Minibinder design against a DUF5666 domain-containing protein

The target is a DUF5666 domain-containing protein from Aurantimonadaceae, possibly a single domain of it. Its site spans strands and loops.

Target sequence: MVAAAVLASASSALAVTVHNRDDVTRQVTFDKGAEEVMHPLEAGASVTESCPTRCAVRVAGRGHDFLAQDGDRLAIEGMVVVRDTDT

Starting binder, a helical design of 90 residues: QPSAASLAEQRKFIRETEKEIKELEKELEEFEKEVKRNGSVDEEKAEYFLEKIQELLDALDNFQRKFGIPIPIRIEVRKLLRRLLRILKQ

Folding the sequences together gives this model.
Amino acid sequence: MVAAAVLASASSALAVTVHNRDDVTRQVTFDKGAEEVMHPLEAGASVTESCPTRCAVRVAGRGHDFLAQDGDRLAIEGMVVVRDTDT
Amino acid sequence: QPSAASLAEQRKFIRETEKEIKELEKELEEFEKEVKRNGSVDEEKAEYFLEKIQELLDALDNFQRKFGIPIPIRIEVRKLLRRLLRILKQ
Repeated sequence: MVAAAVLASASSALAVTVHNRDDVTRQVTFDKGAEEVMHPLEAGASVTESCPTRCAVRVAGRGHDFLAQDGDRLAIEGMVVVRDTDT
Repeated sequence: QPSAASLAEQRKFIRETEKEIKELEKELEEFEKEVKRNGSVDEEKAEYFLEKIQELLDALDNFQRKFGIPIPIRIEVRKLLRRLLRILKQ
């Protein structure tokens, strides 16, 4: 919906959430093209980043890139980014 | 221990992927010029590039899963993706 795009611009509804399901801290990168935002994400912790176009989400060490967009709920499992189907 | 057939498969994948990366790089360069000229992004072309890069990322993931080795050309795919993301943010 076109009107939803304006409402979806509200940061809380469309951000990318990454939850670390590994039992160690993972270094998570949100590559936005012009900049990278990096988070040390502790075991069981979550982080939220705005990706109004798209972001490449990756975890240091494995090199797996996940092409994410606002609204995605993601998890880190075994150093890879997957869609998070659990709450 | 890799076999001769496994090594041939790995080399073929790398060769074909490098060729596709070079072709995409040229297309992306033209897309970037087009966006700068027009001041706007053609959504269909944006989706084309996103799909092509996603296919490359999937192929690299499958290769790493199958052979268990890192593949240096992933860095080149990341460069393409970063360039695309910069174009889309303009």

The target's strands supply D31, E36, C55, A56, R58, F66 and L67, and its loops supply K32, G33, T53, R54 and R62 through D65. The binder meets this surface with helices 2 and 3. All structures and binding outcomes here are computed predictions, not measurements. Each design adds a mutation to the template, meaning the best design so far.

1. R to L at position 82, in helix 3, is predicted to destabilize the complex. The arginine forms salt bridges with target D31 and E36, despite lying near target R58. With leucine, the binder cannot be placed reliably, which suggests that this acidic pair needs a positive partner. R82 stays.

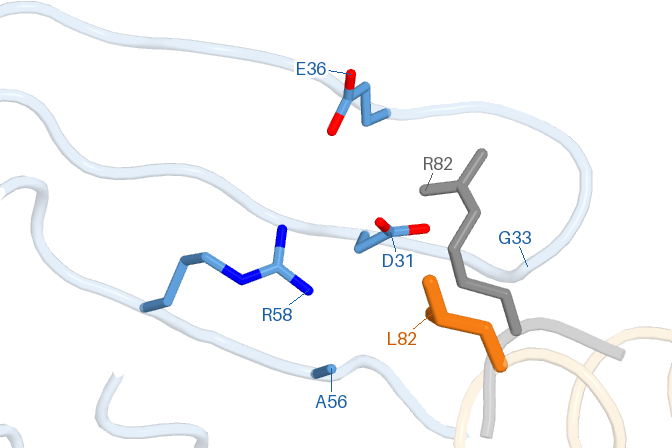
R to L at position 82, with the old side chain gray, the new one orange and target residues, including D31, E36 and R58, blue. In every panel, a dashed line is a polar contact in that particular model; the discussion ignores those that don't recur across predictions.

2. L to F at position 85, in helix 3, scores above the template. Leucine rests against target K32, G33 and R54; phenylalanine also reaches C55, and its flat ring may fill this surface better. Elsewhere, binder Q54 gains hydrogen bonds to the backbone of target D65 and L67, while a few contacts disappear, including binder D61's hydrogen bond to target H64. F85 is carried forward.

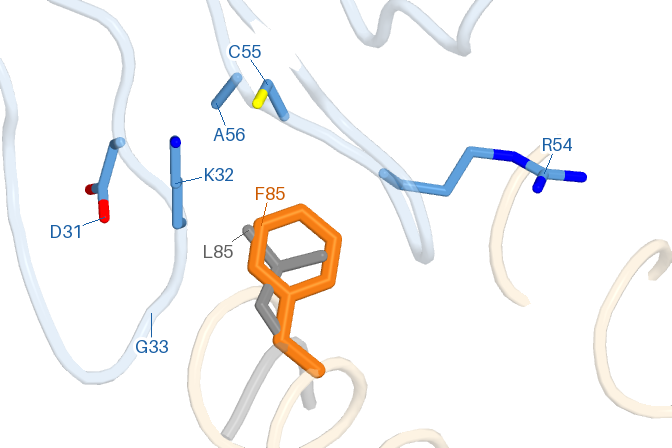
L to F at position 85, beside target K32, G33, R54 and C55.

3. With L to M at position 57, in helix 2, the design is predicted to bind more weakly. Leucine touches target D65 and L67, whereas methionine keeps only D65. Losing the hydrophobic contact between the two leucines is a plausible cause, and the template keeps L57.

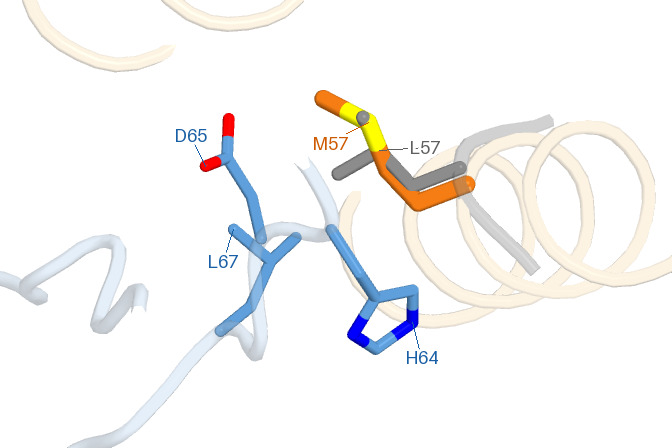
L to M at position 57, near target H64, D65 and L67.

4. T to A at position 17, in helix 1, is computed to be favorable. Neither residue makes a lasting contact with the target, so the interface does not explain the gain. Alanine's greater preference for helices may steady the binder's fold. A17 joins F85 in the template.

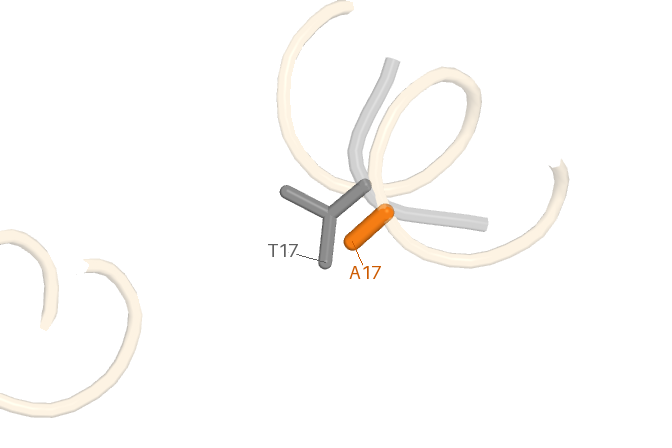
T to A at position 17, with no target residue close enough to draw.

5. K to I at position 89, near the end of helix 3, scores below the template. Both side chains lie against target T53, leaving no change in contacts to account for the result. The mutation is dropped.

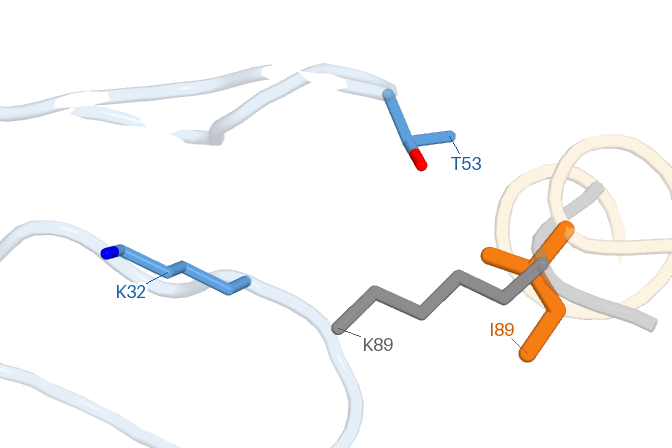
K to I at position 89, alongside target K32 and T53.

6. F to L at position 85, a reversion with A17 now present, is predicted to destabilize the complex greatly. Leucine retains target K32, G33 and R54 but loses C55. Binder L57 also parts from target L67, and binder L88 from target T53. New contacts by binder L81, R82 and R86 apparently do not compensate, so F85 stays.

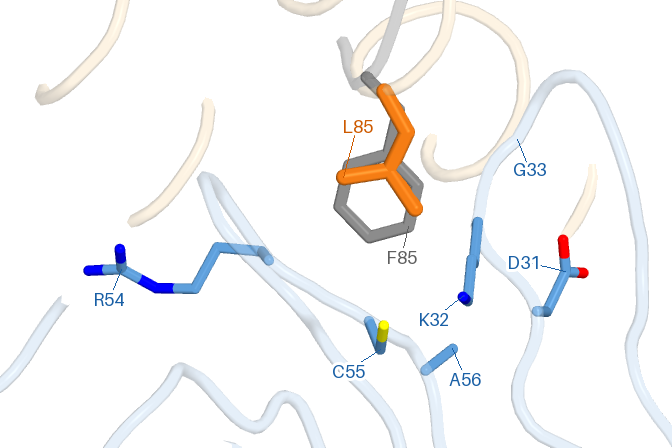
F to L at position 85, with target K32, G33, R54 and C55.

7. K to R at position 89 is predicted to be harmless, scoring about level with the template. Arginine trades lysine's contact with target T53 for a hydrogen bond to the backbone of target K32. Either long, positive side chain seems acceptable here, and K89 is retained.

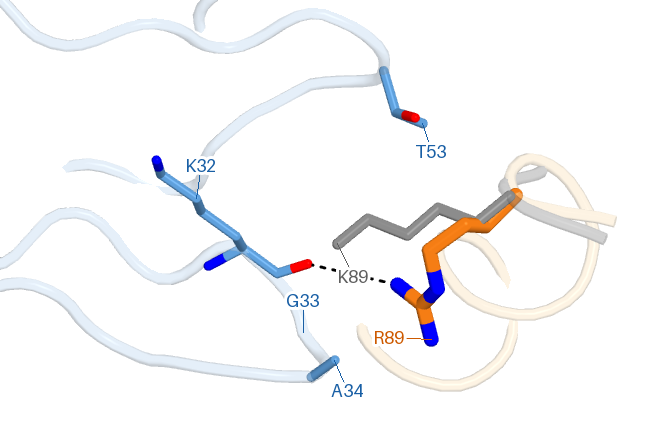
K to R at position 89, near target K32, G33 and T53.

8. Q to H at position 54, in helix 2, is computed to be highly unfavorable. Glutamine lies against target L67 and hydrogen-bonds to the backbone of target D65 and L67. The histidine design has no dependable bound arrangement, perhaps because a rigid ring cannot reproduce the amide's donor and acceptor geometry. The template is unchanged.

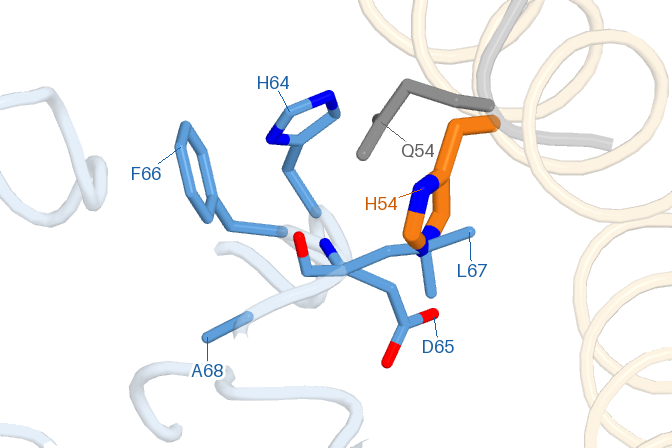
Q to H at position 54, laid onto the template's pose, with target D65, F66 and L67.

9. D to K at position 61, in helix 2, scores far below the template. Aspartate forms a salt bridge with target R62 and touches target H64; with lysine, the binder's placement becomes uncertain. Reversing the charge probably turns attraction to that arginine into repulsion. D61 is kept.

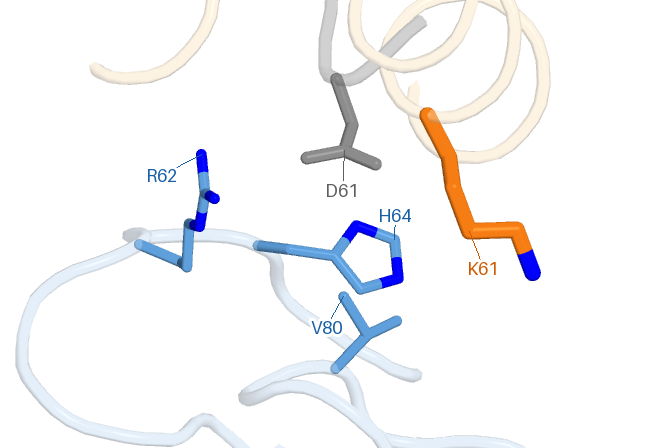
D to K at position 61, beside target R62 and H64.

10. L to Q at position 57 is predicted to be very harmful. Leucine sits against target D65 and L67, while the glutamine design yields no trustworthy complex. Together with design 3, this suggests that the position needs both leucine's nonpolar character and its branched shape. L57 remains.

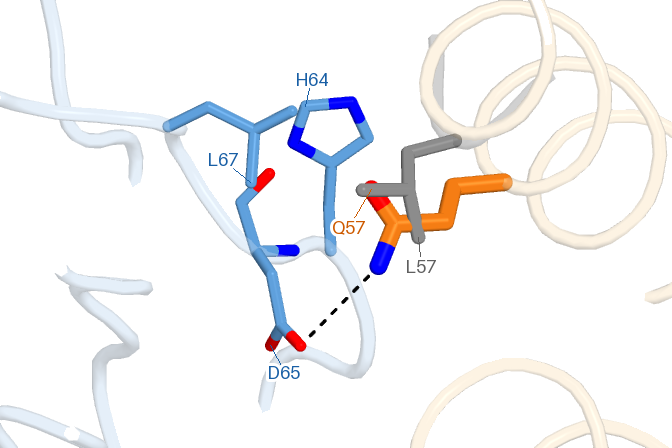
L to Q at position 57, with target H64, D65 and L67.

11. After F to W at position 85, the design is predicted to bind much more weakly. Tryptophan keeps target K32 and G33 but exchanges R54 and C55 for D31 and A56. Binder R74, R78 and L88 also lose contacts, as though the larger ring disturbs the seating of helix 3. The template keeps phenylalanine.

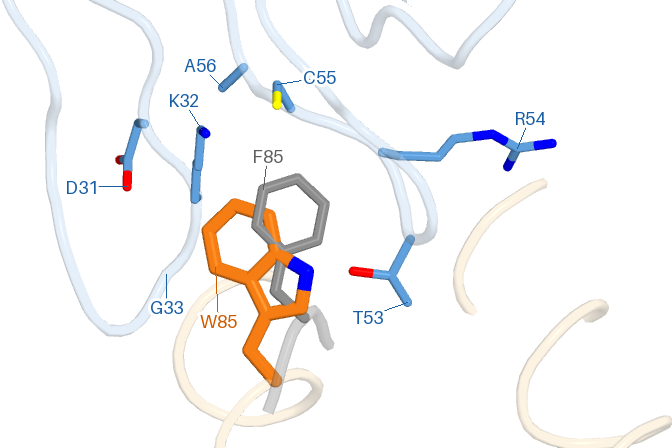
F to W at position 85, among target D31, K32, G33, R54, C55 and A56.

12. R to W at position 74, in helix 3, is predicted to destabilize the complex severely. Arginine donates a hydrogen bond to the backbone of target R62. Tryptophan instead leans on target G63 and H64, and binder F85 loses touch with target K32. Bulk against this loop appears a poor substitute for the hydrogen bond, and R74 stays.

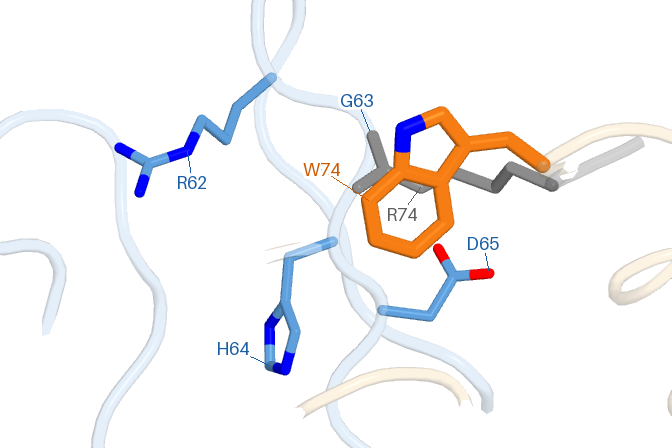
R to W at position 74, next to target R62, G63 and H64.

13. F to D at position 85 is computed to be strongly unfavorable. Phenylalanine covers target K32, G33, R54 and C55, but the aspartate design cannot be docked with confidence. Although two of those residues are positive, the patch seems to call for nonpolar coverage, which a short acid cannot supply. The mutation is discarded.

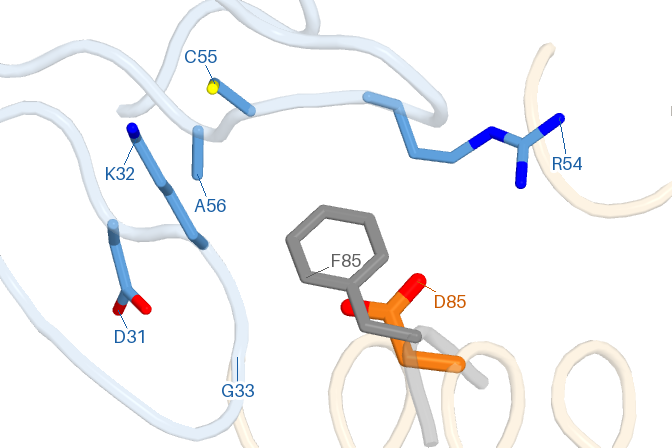
F to D at position 85, near target K32, G33, R54 and C55.

14. K to L at position 89 is predicted to be harmful. Leucine touches target T53 just as lysine does, so the contacts again offer no explanation. Since isoleucine also scores lower while arginine holds level, the position may prefer a flexible, positive side chain to a hydrophobic one. K89 stays.

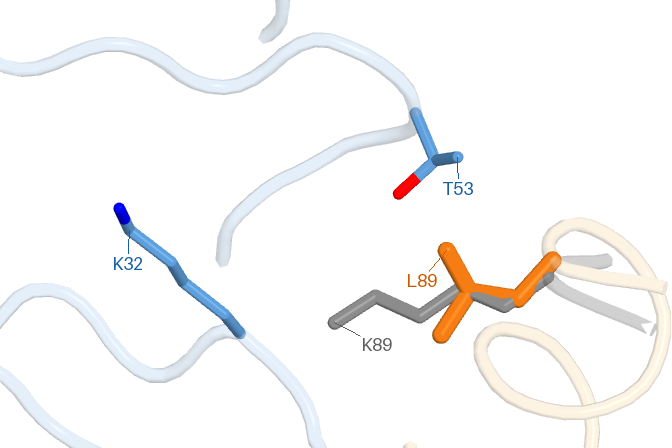
K to L at position 89, beside target K32 and T53.

15. R to D at position 65, in helix 2, scores far below the template. The binder's arginine rests against target R62 despite their like charges, and aspartate turns this into a salt bridge. However, binder D61 loses its own bridge to that residue, and hydrogen bonds vanish from binder Q54 to target D65 and from binder D58 to target H64. The new pair may come at the expense of a more valuable network. Binder R65 is retained.

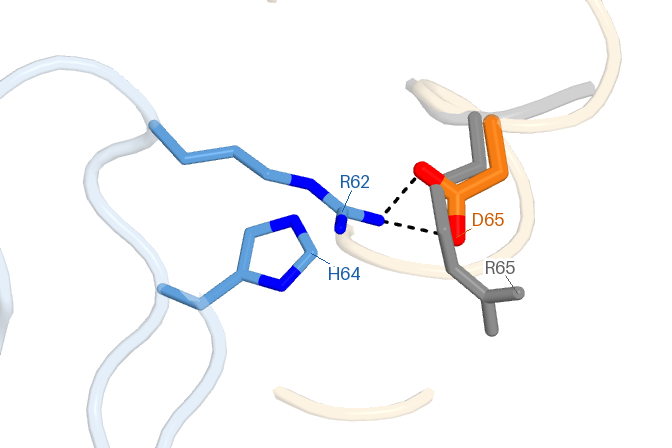
R to D at position 65, with target R62 and H64.

16. L to V at position 81, in helix 3, is predicted to stabilize the complex. Both residues touch target L67, but with valine present, binder F85 also reaches target A56. The smaller side chain may leave room for the ring one helical turn away. V81 enters the template alongside A17 and F85.

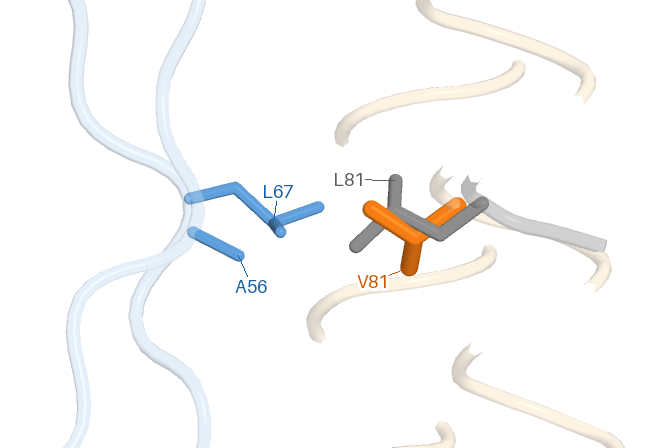
L to V at position 81, near target A56 and L67.

17. L to Q at position 60, in helix 2, is predicted to be very harmful. Neither residue consistently meets the target, yet binder R65, R78 and F85 lose contacts with target R62, G63 and K32, respectively. A polar residue here may upset the internal packing that aligns the helices. L60 stays.

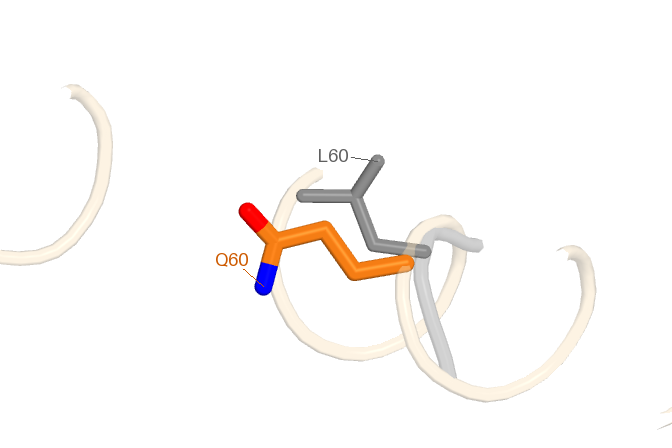
L to Q at position 60, with no target residue near enough to show.

18. K to E at position 52, in helix 2, is computed to be roughly neutral. Neither lysine nor glutamate engages the target steadily, which probably explains why the charge reversal matters so little. The template keeps K52.

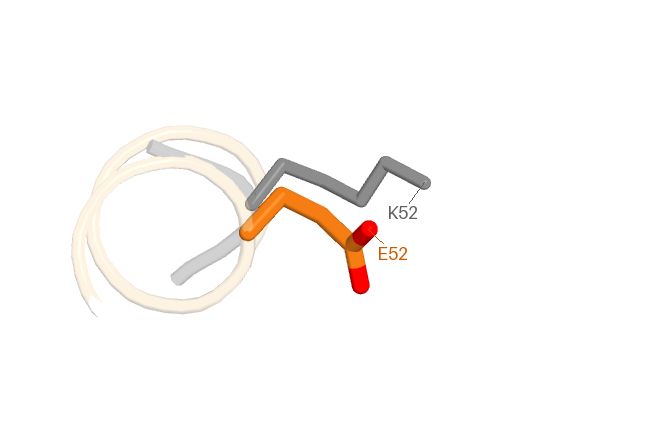
K to E at position 52, with no target residue within drawing range.

19. With F to L at position 85, now in the presence of V81, the design is predicted to bind more weakly. Leucine keeps target K32, R54 and C55 and gains G33, but loses A56. Nearby contacts also shift, and binder V81 separates from target L67. The penalty is milder than in design 6, but its persistence suggests that reaching target C55 is not the ring's whole advantage. F85 is kept.

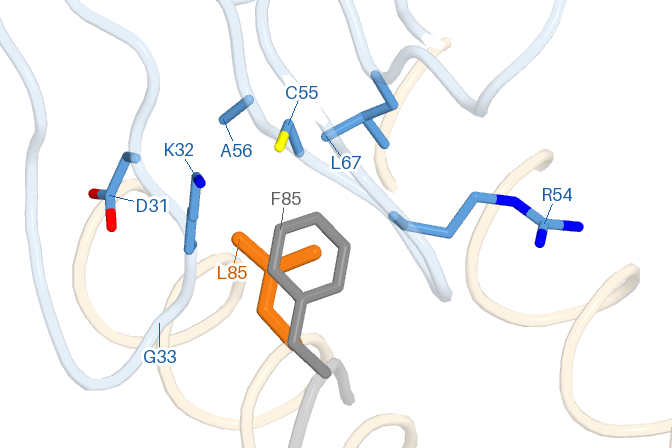
F to L at position 85, among target K32, G33, R54, C55, A56 and L67.

The best overall is design 16, which combines T to A at position 17, L to V at position 81 and L to F at position 85. It scores far above the starting binder, and its interface is predicted with confidence.

Final sequence: QPSAASLAEQRKFIREAEKEIKELEKELEEFEKEVKRNGSVDEEKAEYFLEKIQELLDALDNFQRKFGIPIPIRIEVRKLVRRLFRILKQ

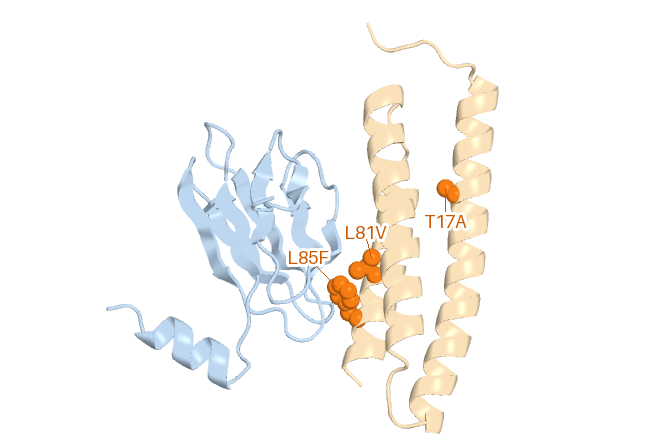
The whole final complex, with the target pale blue, the binder pale orange and side chains that differ from the start as orange spheres.

The predictions favor a binder with closely fitted hydrophobic side chains. Position 85 does best with phenylalanine against target K32, R54, C55 and A56; leucine, tryptophan and aspartate all score lower. Target L67 is best served by leucine at binder position 57 and valine at 81, with binder I53 also in contact.

Around this patch, the predictions favor specific polar partners: glutamine at binder position 54 for the backbone of target D65 and L67, aspartate at 61 for target R62, arginine at 74 for that residue's backbone, and arginine at 82 for target D31 and E36. Binder D58 and R78 also make polar contacts, though neither is tested by mutation. Away from the interface, alanine at 17 and leucine at 60 are preferred.

The changes to avoid, by these predictions, are hydrophobic replacements at binder positions 74, 82 and 89, polar ones at 57, 60 and 85, histidine at 54, and charge reversals at 61 or 65, even where a reversal offers a new salt bridge.